# Exploring a minibinder's interface with methylmalonyl-CoA epimerase

The target, methylmalonyl-CoA epimerase from Pseudonocardia: MSGPHTGSLPPPARIVQIGVVVRDMRAAMEEYHRTLGWGPWSVFVLDGERHHHTHLHGEPSDYAMQIAVTTVDGIDYELIEPLRGPSIYEEFLEKHGEGVHHVLCTSPDGTEALNQRLVGAGMAVSMGGSVGKNLSYQYLEAPGVLGGVVIETYAGDVEPPTYVWPEEGTDGSVR

The starting binder, 73 residues long: MKLEDMNDKDIFYAVMRLLKKYEAGEVTEEVKEEAFELYKHLVKVRPGSMLARFYVWLYKQIQGEGADTSLYR

Predicted starting complex, target first:
Amino acid sequence: MSGPHTGSLPPPARIVQIGVVVRDMRAAMEEYHRTLGWGPWSVFVLDGERHHHTHLHGEPSDYAMQIAVTTVDGIDYELIEPLRGPSIYEEFLEKHGEGVHHVLCTSPDGTEALNQRLVGAGMAVSMGGSVGKNLSYQYLEAPGVLGGVVIETYAGDVEPPTYVWPEEGTDGSVR
Amino acid sequence: MKLEDMNDKDIFYAVMRLLKKYEAGEVTEEVKEEAFELYKHLVKVRPGSMLARFYVWLYKQIQGEGADTSLYR
Repeated sequence: MSGPHTGSLPPPARIVQIGVVVRDMRAAMEEYHRTLGWGPWSVFVLDGERHHHTHLHGEPSDYAMQIAVTTVDGIDYELIEPLRGPSIYEEFLEKHGEGVHHVLCTSPDGTEALNQRLVGAGMAVSMGGSVGKNLSYQYLEAPGVLGGVVIETYAGDVEPPTYVWPEEGTDGSVR
Repeated sequence: MKLEDMNDKDIFYAVMRLLKKYEAGEVTEEVKEEAFELYKHLVKVRPGSMLARFYVWLYKQIQGEGADTSLYR
């Protein structure tokens, strides 16, 4: 049996996304655009065959959502509207209303190593699923661990968005 | 514009322009070289983001079977 900690600290995890649960993604996306100038947004409708192997609290669940993602100062900002439950997004809305739900973290030594460290700290997967061919994601949390933060991790490729809003060139921007 | 000077919107539109070229079947050697340079930049400045993960998918489509993805983890 190896001794106590024999190496250095784990490599620092990075926060790459803030996730926000909302009741009406389209209205929220337009409001952020109008109010804060954020966009363009990539929109993904995660339902049907492209969204699969979905689990909630250890059991299969056929939940679905649509999301809008933009980048602000190098951080992804994600708006999530649940479309079908049960899901932790609906649990969040019921308990807290709309608001910041999670941070997405990555690690230089990979998602599996990060997941193992979070589980080793006492967190458990509350929900997770797969998108397209090879993207997997999961949410980890536990009361009293890391201040109760919900951490998302993911691995794999993100396939094309369902659509982008606003369409290129419709807001006066030209590239 | 140099890659190092691109803001978040510039990067997003660069990715979308390459997507349009790919969808149009315009995968020349120049497009492949452009894709590789943007790939190197994105994995450096936005490691792990959704845009970077989407771009890795697109980069693989553009380069084909032998795509070098050793920089992205």

The binder's first helix lies against target P40, T71 and V164. A binder loop passes target R14, G74 and Y154, then leads into the third helix, which meets target F44, V69 and the loop from G156 to P161.

All structures and binding changes here are computational predictions, not experimental observations. Each mutant makes substitutions in the incumbent, the best binder so far, and is compared with it.

## 1. Y13L

What does Y13L do to binding? Binder Y13, in the first helix, rests against target P40 and E168.

It leaves predicted binding about the same, and the starting design remains the incumbent. Leucine makes no lasting target contact, which suggests that the tyrosine's contacts contribute little.

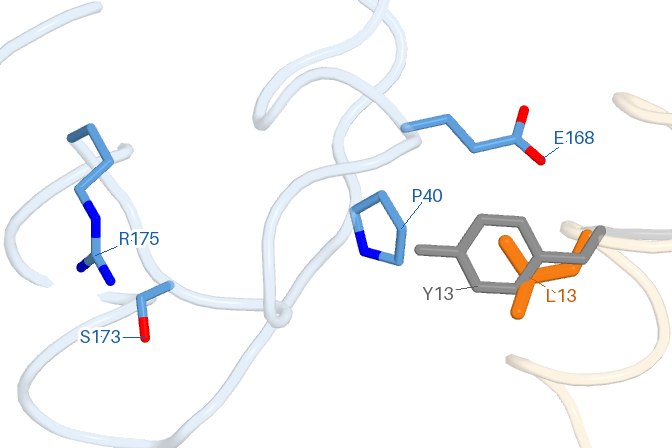
Y13L, with the old side chain in gray, the new one in orange, and target P40, E168, S173 and R175 in blue. Throughout, dashed lines are the polar contacts of just the one model drawn; some don't hold up in repeat predictions, and the text doesn't count them.

## 2. Y13R and S49T

Does binding rise after Y13R and S49T? Binder Y13 touches target P40 and E168, while S49, in the binder loop, only grazes target V16, D76 and Y154.

Yes, predicted binding rises, and this mutant becomes the incumbent. R13 has no steady partner, but T49 settles against target D76. Binder M50 trades target Y154 for S42. Threonine's extra methyl group may improve the loop's fit, though neither substitution is tested alone.

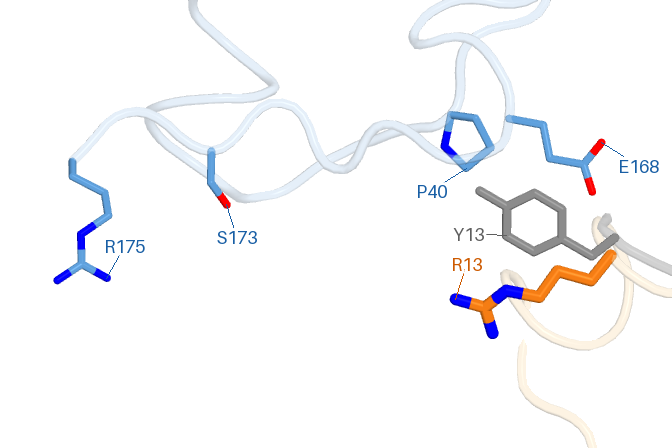
Y13R beside target P40, E168, S173 and R175.

## 3. F12L and Y72P

Do F12L and Y72P strengthen or weaken binding? Binder F12 lies on target P40 and V164, and binder Y72, near the chain's end, hydrogen-bonds to target D157 and the G156 backbone.

They are predicted to weaken it greatly, so the incumbent stays. L12 reaches only P40, P72 loses both bonds, and binder P47, G48 and R53 each lose an interaction. Leucine probably covers less of the nonpolar patch, and proline cannot replace tyrosine's hydrogen bonds; either could matter.

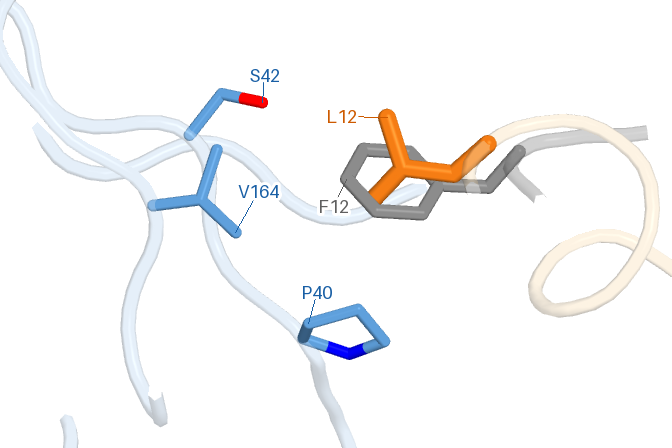
F12L beside target P40, S42 and V164.

## 4. W57Y

What does W57Y do to binding? Binder W57, in the third helix, leans on target E159 and P160.

It impairs predicted binding and is dropped. Tyrosine touches the same residues, while binder M50 leaves target S42. Tryptophan's broader ring system may cover this target loop better.

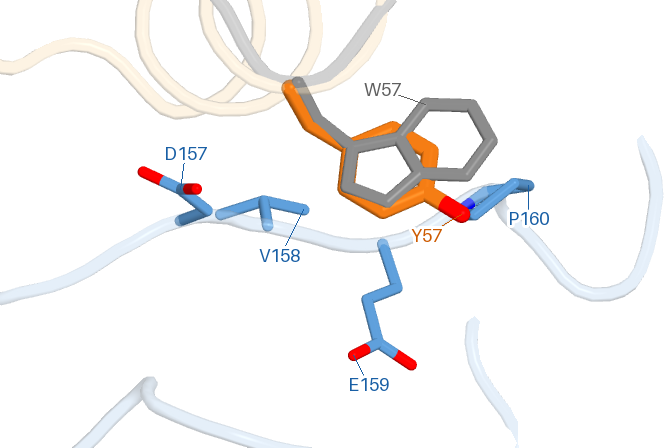
W57Y against target D157 through P160.

## 5. K9E and R46Y

Does binding rise after K9E and R46Y? Binder K9 hydrogen-bonds to the backbone of target G37, and R46, in the binder loop, touches target G74.

No, predicted binding stays about flat, and neither is kept. E9 rests on target P40, and Y46 reaches target T71 as well as G74. Binder M50 regains target Y154, but binder D8 loses its bond to G74 and sits near the like-charged target D73. Gains and losses may cancel.

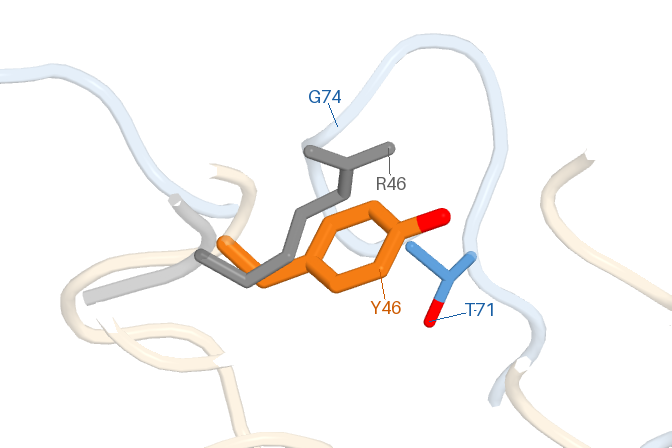
R46Y beside target T71 and G74.

## 6. F54Y

Does F54Y strengthen or weaken binding? Binder F54, in the third helix, lies along target V158, E159, P160 and P161.

It is predicted to weaken it, and the incumbent holds. Tyrosine keeps those neighbors, but hydrogen bonds from binder R53 to target V158 and from binder Y72 to target G156 disappear. The added hydroxyl may be hard to accommodate against this proline-rich stretch.

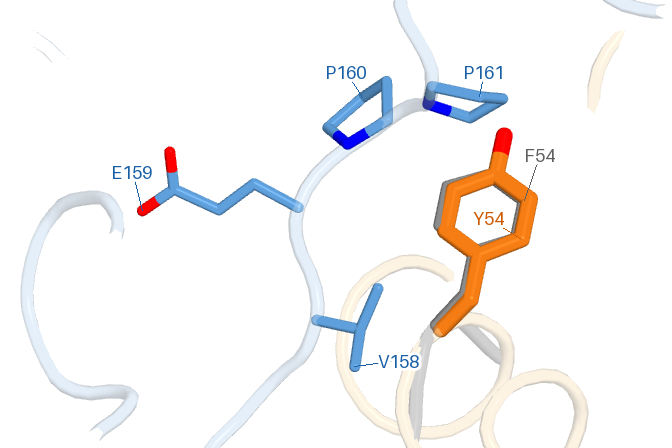
F54Y against target V158 through P161.

## 7. P47D and G48F

What do P47D and G48F do to binding? In the binder loop, P47 touches target R14, and the G48 backbone hydrogen-bonds to target Y154.

They severely impair predicted binding and are discarded. The mutant cannot be placed reliably on the target, so its contacts are unknown. Proline restrains a backbone and glycine permits unusual bends in little space, so replacing both may disrupt the loop's shape.

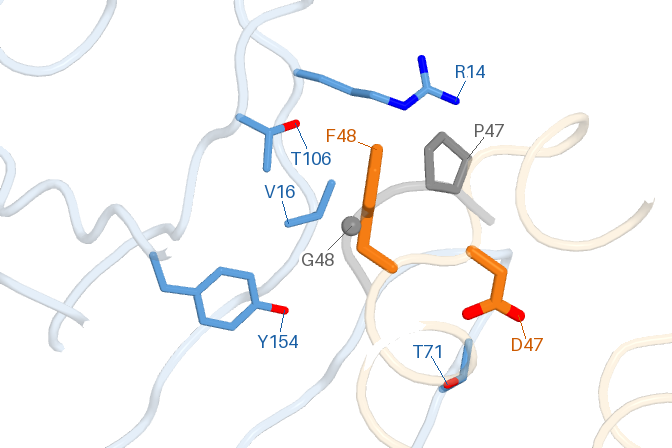
P47D and G48F laid onto the earlier design's pose, near target R14, V16, T71, T106 and Y154.

## 8. L19Y

Does binding rise after L19Y? Binder L19, in the first helix, has no lasting contact with the target.

Yes, predicted binding rises, making this the new incumbent. Y19 reaches target P160, binder M50 returns from target S42 to Y154, and binder W57 adds target D157. Aromatic rings often sit well against proline, a likely reason for the gain.

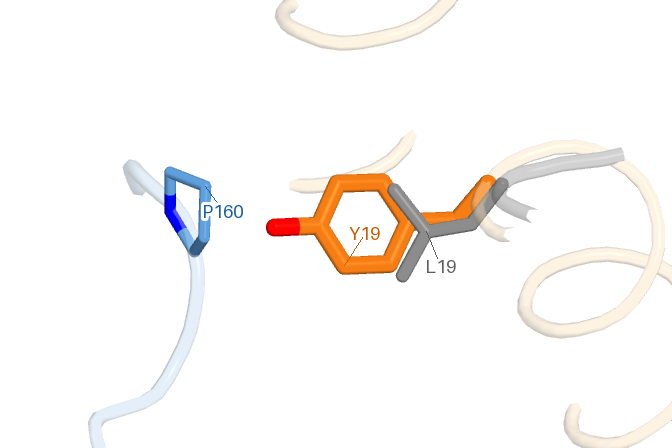
L19Y beside target P160.

## 9. R46M

Does R46M strengthen or weaken binding? Binder R46 rests on target G74.

Neither; predicted binding stays about the same, and the incumbent is retained. Methionine adds target T71 and binder M50 adds target I67, while binder D8 lies close to the similarly negative target D73. Reaching T71 apparently does not ensure a gain.

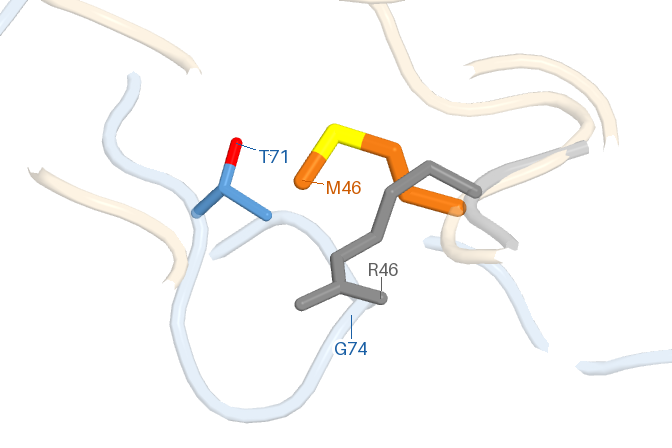
R46M beside target T71 and G74.

## 10. R46L and Y55M

What do R46L and Y55M do to binding? Binder R46 touches target G74, whereas binder Y55, in the third helix, has no steady target partner.

They enhance predicted binding, and both join the incumbent. L46 meets target T71 and G74, M55 stays off the target, and binder R53 adds target D157. Leucine may fit especially well, but tyrosine and methionine reach the same residues without a gain, so an indirect effect of M55 is also possible.

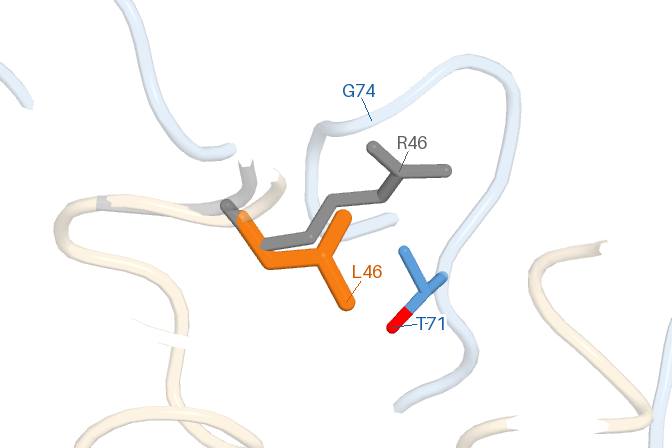
R46L beside target T71 and G74.

## 11. G48L and W57D

Does binding rise after G48L and W57D? Binder G48 bonds through its backbone to target Y154, and binder W57 now spans target D157 through P160.

No, predicted binding falls sharply, and the incumbent stands. L48 touches target R14 and V16 but lacks the Y154 bond, D57 holds no contact, and binder D8 lets go of target T71, D73 and G74. Aspartate is probably repelled by the target's acidic D157 and E159, while leucine may displace the binder loop.

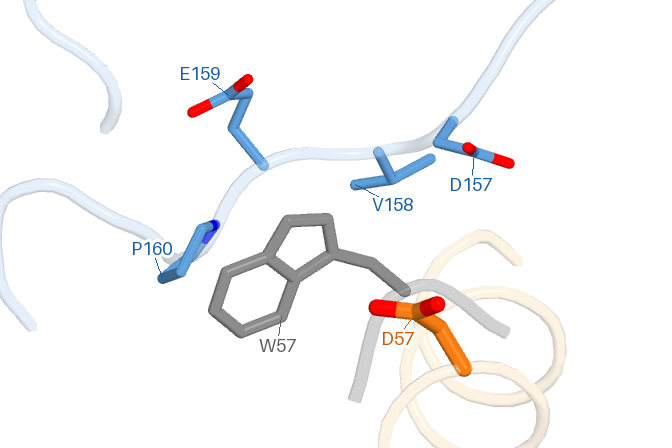
W57D beside target D157 through P160.

## 12. F54Y

Does F54Y strengthen or weaken binding in the current incumbent? Binder F54 still lies along target V158 through P161.

It is again predicted to weaken it and is set aside. The ring keeps its partners, but binder D8 loses its bond to target D73, and binder M50 its bond to target Y154. A setback in both backgrounds suggests that the hydroxyl disturbs how the binder sits.

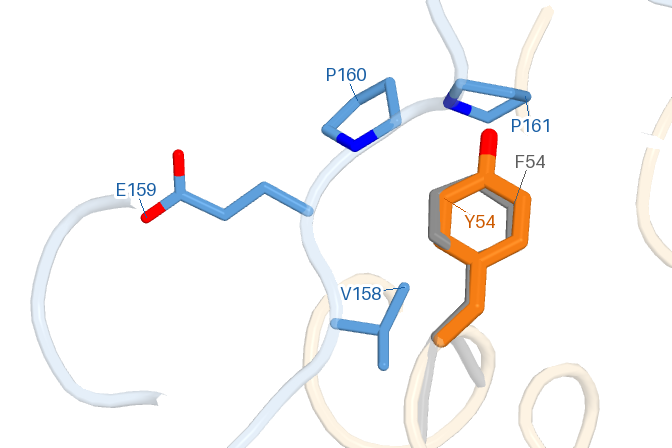
F54Y with target V158, E159, P160 and P161.

## 13. R13N

What does R13N do to binding? Binder R13 makes no persistent target contact.

It leaves predicted binding essentially unchanged, so R13 stays. Asparagine only brushes target P40, consistent with a tolerant position at the interface's edge.

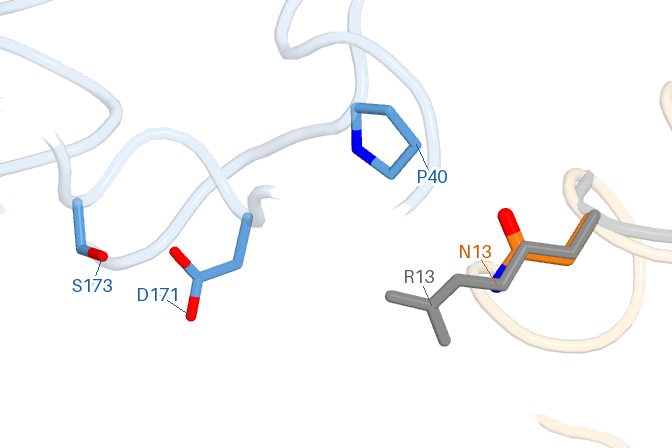
R13N near target P40, D171 and S173.

## 14. Y19L and T69V

Does binding rise after Y19L and T69V? Binder Y19 rests on target P160, while T69, in a loop near the binder's end, has no steady target contact.

No, predicted binding falls, and neither is kept. Neither new residue engages the target. Binder V56 gains target D157, but binder M50 loses target Y154. Undoing the helpful L19Y substitution is the likely cause, although T69V may contribute.

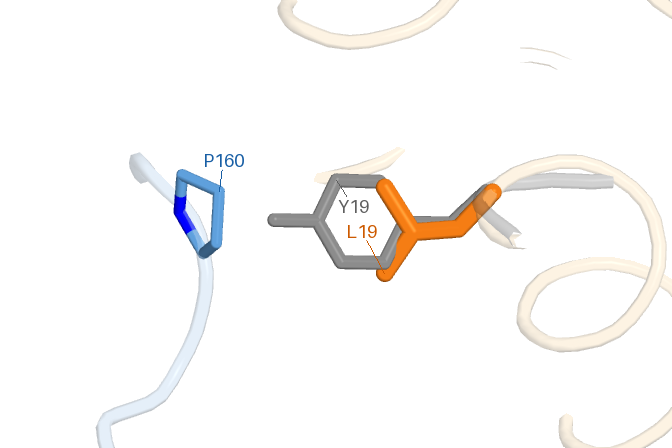
Y19L beside target P160.

## 15. R13K and L46K

Do R13K and L46K strengthen or weaken binding? Binder R13 has no regular target partner, and binder L46 sits against target T71 and G74.

They are predicted to weaken it, leaving the incumbent in place. K13 remains unengaged, K46 merely skims G74, and binder M50 loses target Y154. Since position 13 tolerates other changes, suspicion falls on the charged lysine at 46, which may prefer water, though the pair does not prove this.

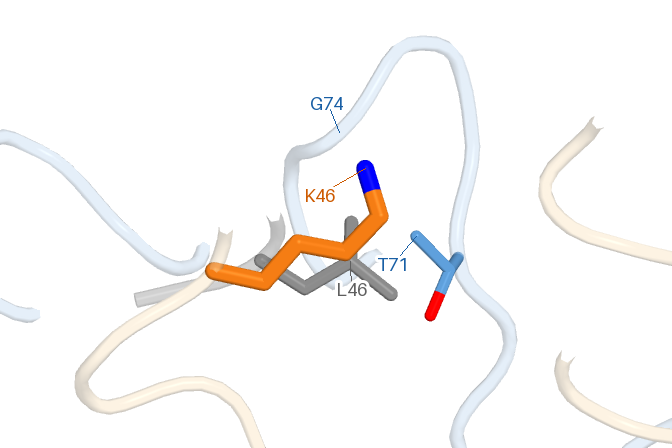
L46K beside target T71 and G74.

## 16. F12L and M50R

What do F12L and M50R do to binding? Binder F12 covers target P40 and V164. Binder M50, in the third helix, nestles among target F44, V69, D76, Y154 and V158, with backbone bonds to D76 and Y154.

They impair predicted binding and are dropped. L12 again misses V164. R50 gains target I67 and a salt bridge to target E78, but loses Y154. The bridge may not repay burying a charge among nonpolar residues, although F12L could also explain the decline.

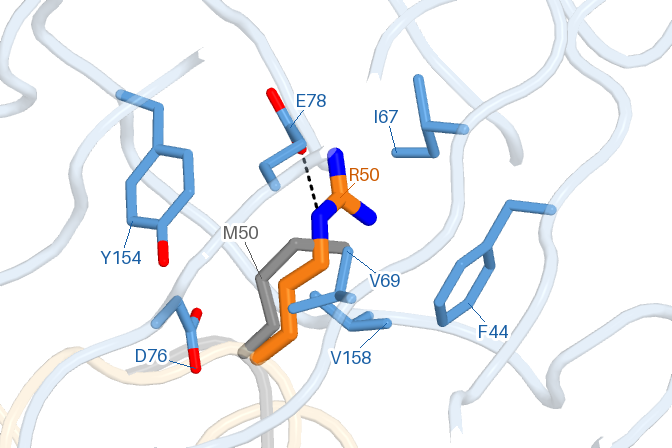
M50R among target F44, I67, V69, D76, E78, Y154 and V158.

## 17. F12G and W57A

Does binding rise after F12G and W57A? Binder F12 touches target P40 and V164, and binder W57 covers target D157 through P160.

No, predicted binding falls steeply, and the incumbent stays. G12 has no lasting contact, A57 retains only D157, and binder F54 loses target P161. A new salt bridge from binder R17 to target E168 does not compensate, probably because removing both large aromatic side chains strips away so much contact surface.

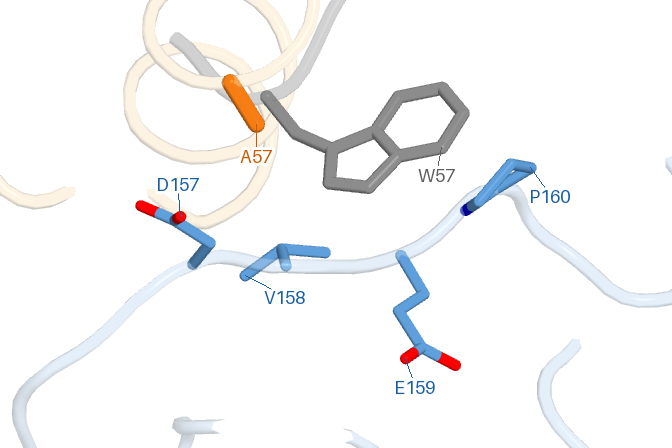
W57A beside target D157 through P160.

## What does this target want from a binder?

The best design is mutant 10, carrying Y13R, L19Y, R46L, S49T and Y55M. It is predicted to bind far better than the start, with a confidently modelled interface.

Its sequence: MKLEDMNDKDIFRAVMRLYKKYEAGEVTEEVKEEAFELYKHLVKVLPGTMLARFMVWLYKQIQGEGADTSLYR

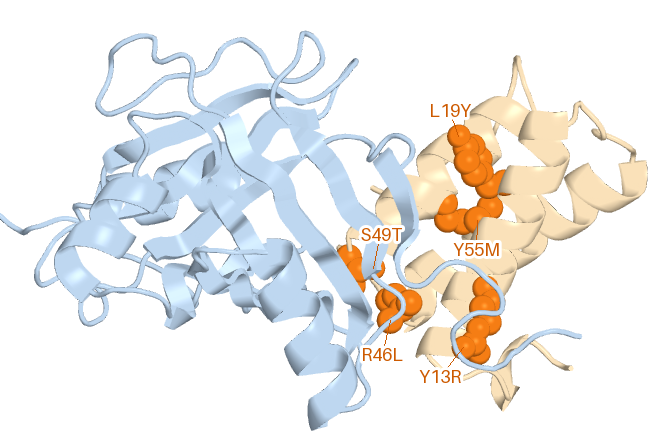
The final complex, with the target in pale blue, the binder in pale orange, and side chains that differ from the start as orange spheres.

The predictions favor aromatic side chains around target P160: tyrosine at binder position 19, phenylalanine at 54 and tryptophan at 57, each supported by a single substitution. Paired substitutions suggest keeping binder F12 over target P40 and V164, the nonpolar binder M50 against target F44 and V69, and leucine, proline, glycine and threonine at binder positions 46 to 49.

Binder D8 and R53 hydrogen-bond to the target's backbone, and binder K60 forms a salt bridge with target D157, although these positions go untested. Binder position 13 appears permissive.

The predictions disfavor a hydroxyl on binder F54 and a smaller or acidic replacement for W57. With less certainty about individual causes, they also argue against shrinking binder F12, placing a positive charge at 50 or lysine at 46, and crowding position 48 with a bulky side chain.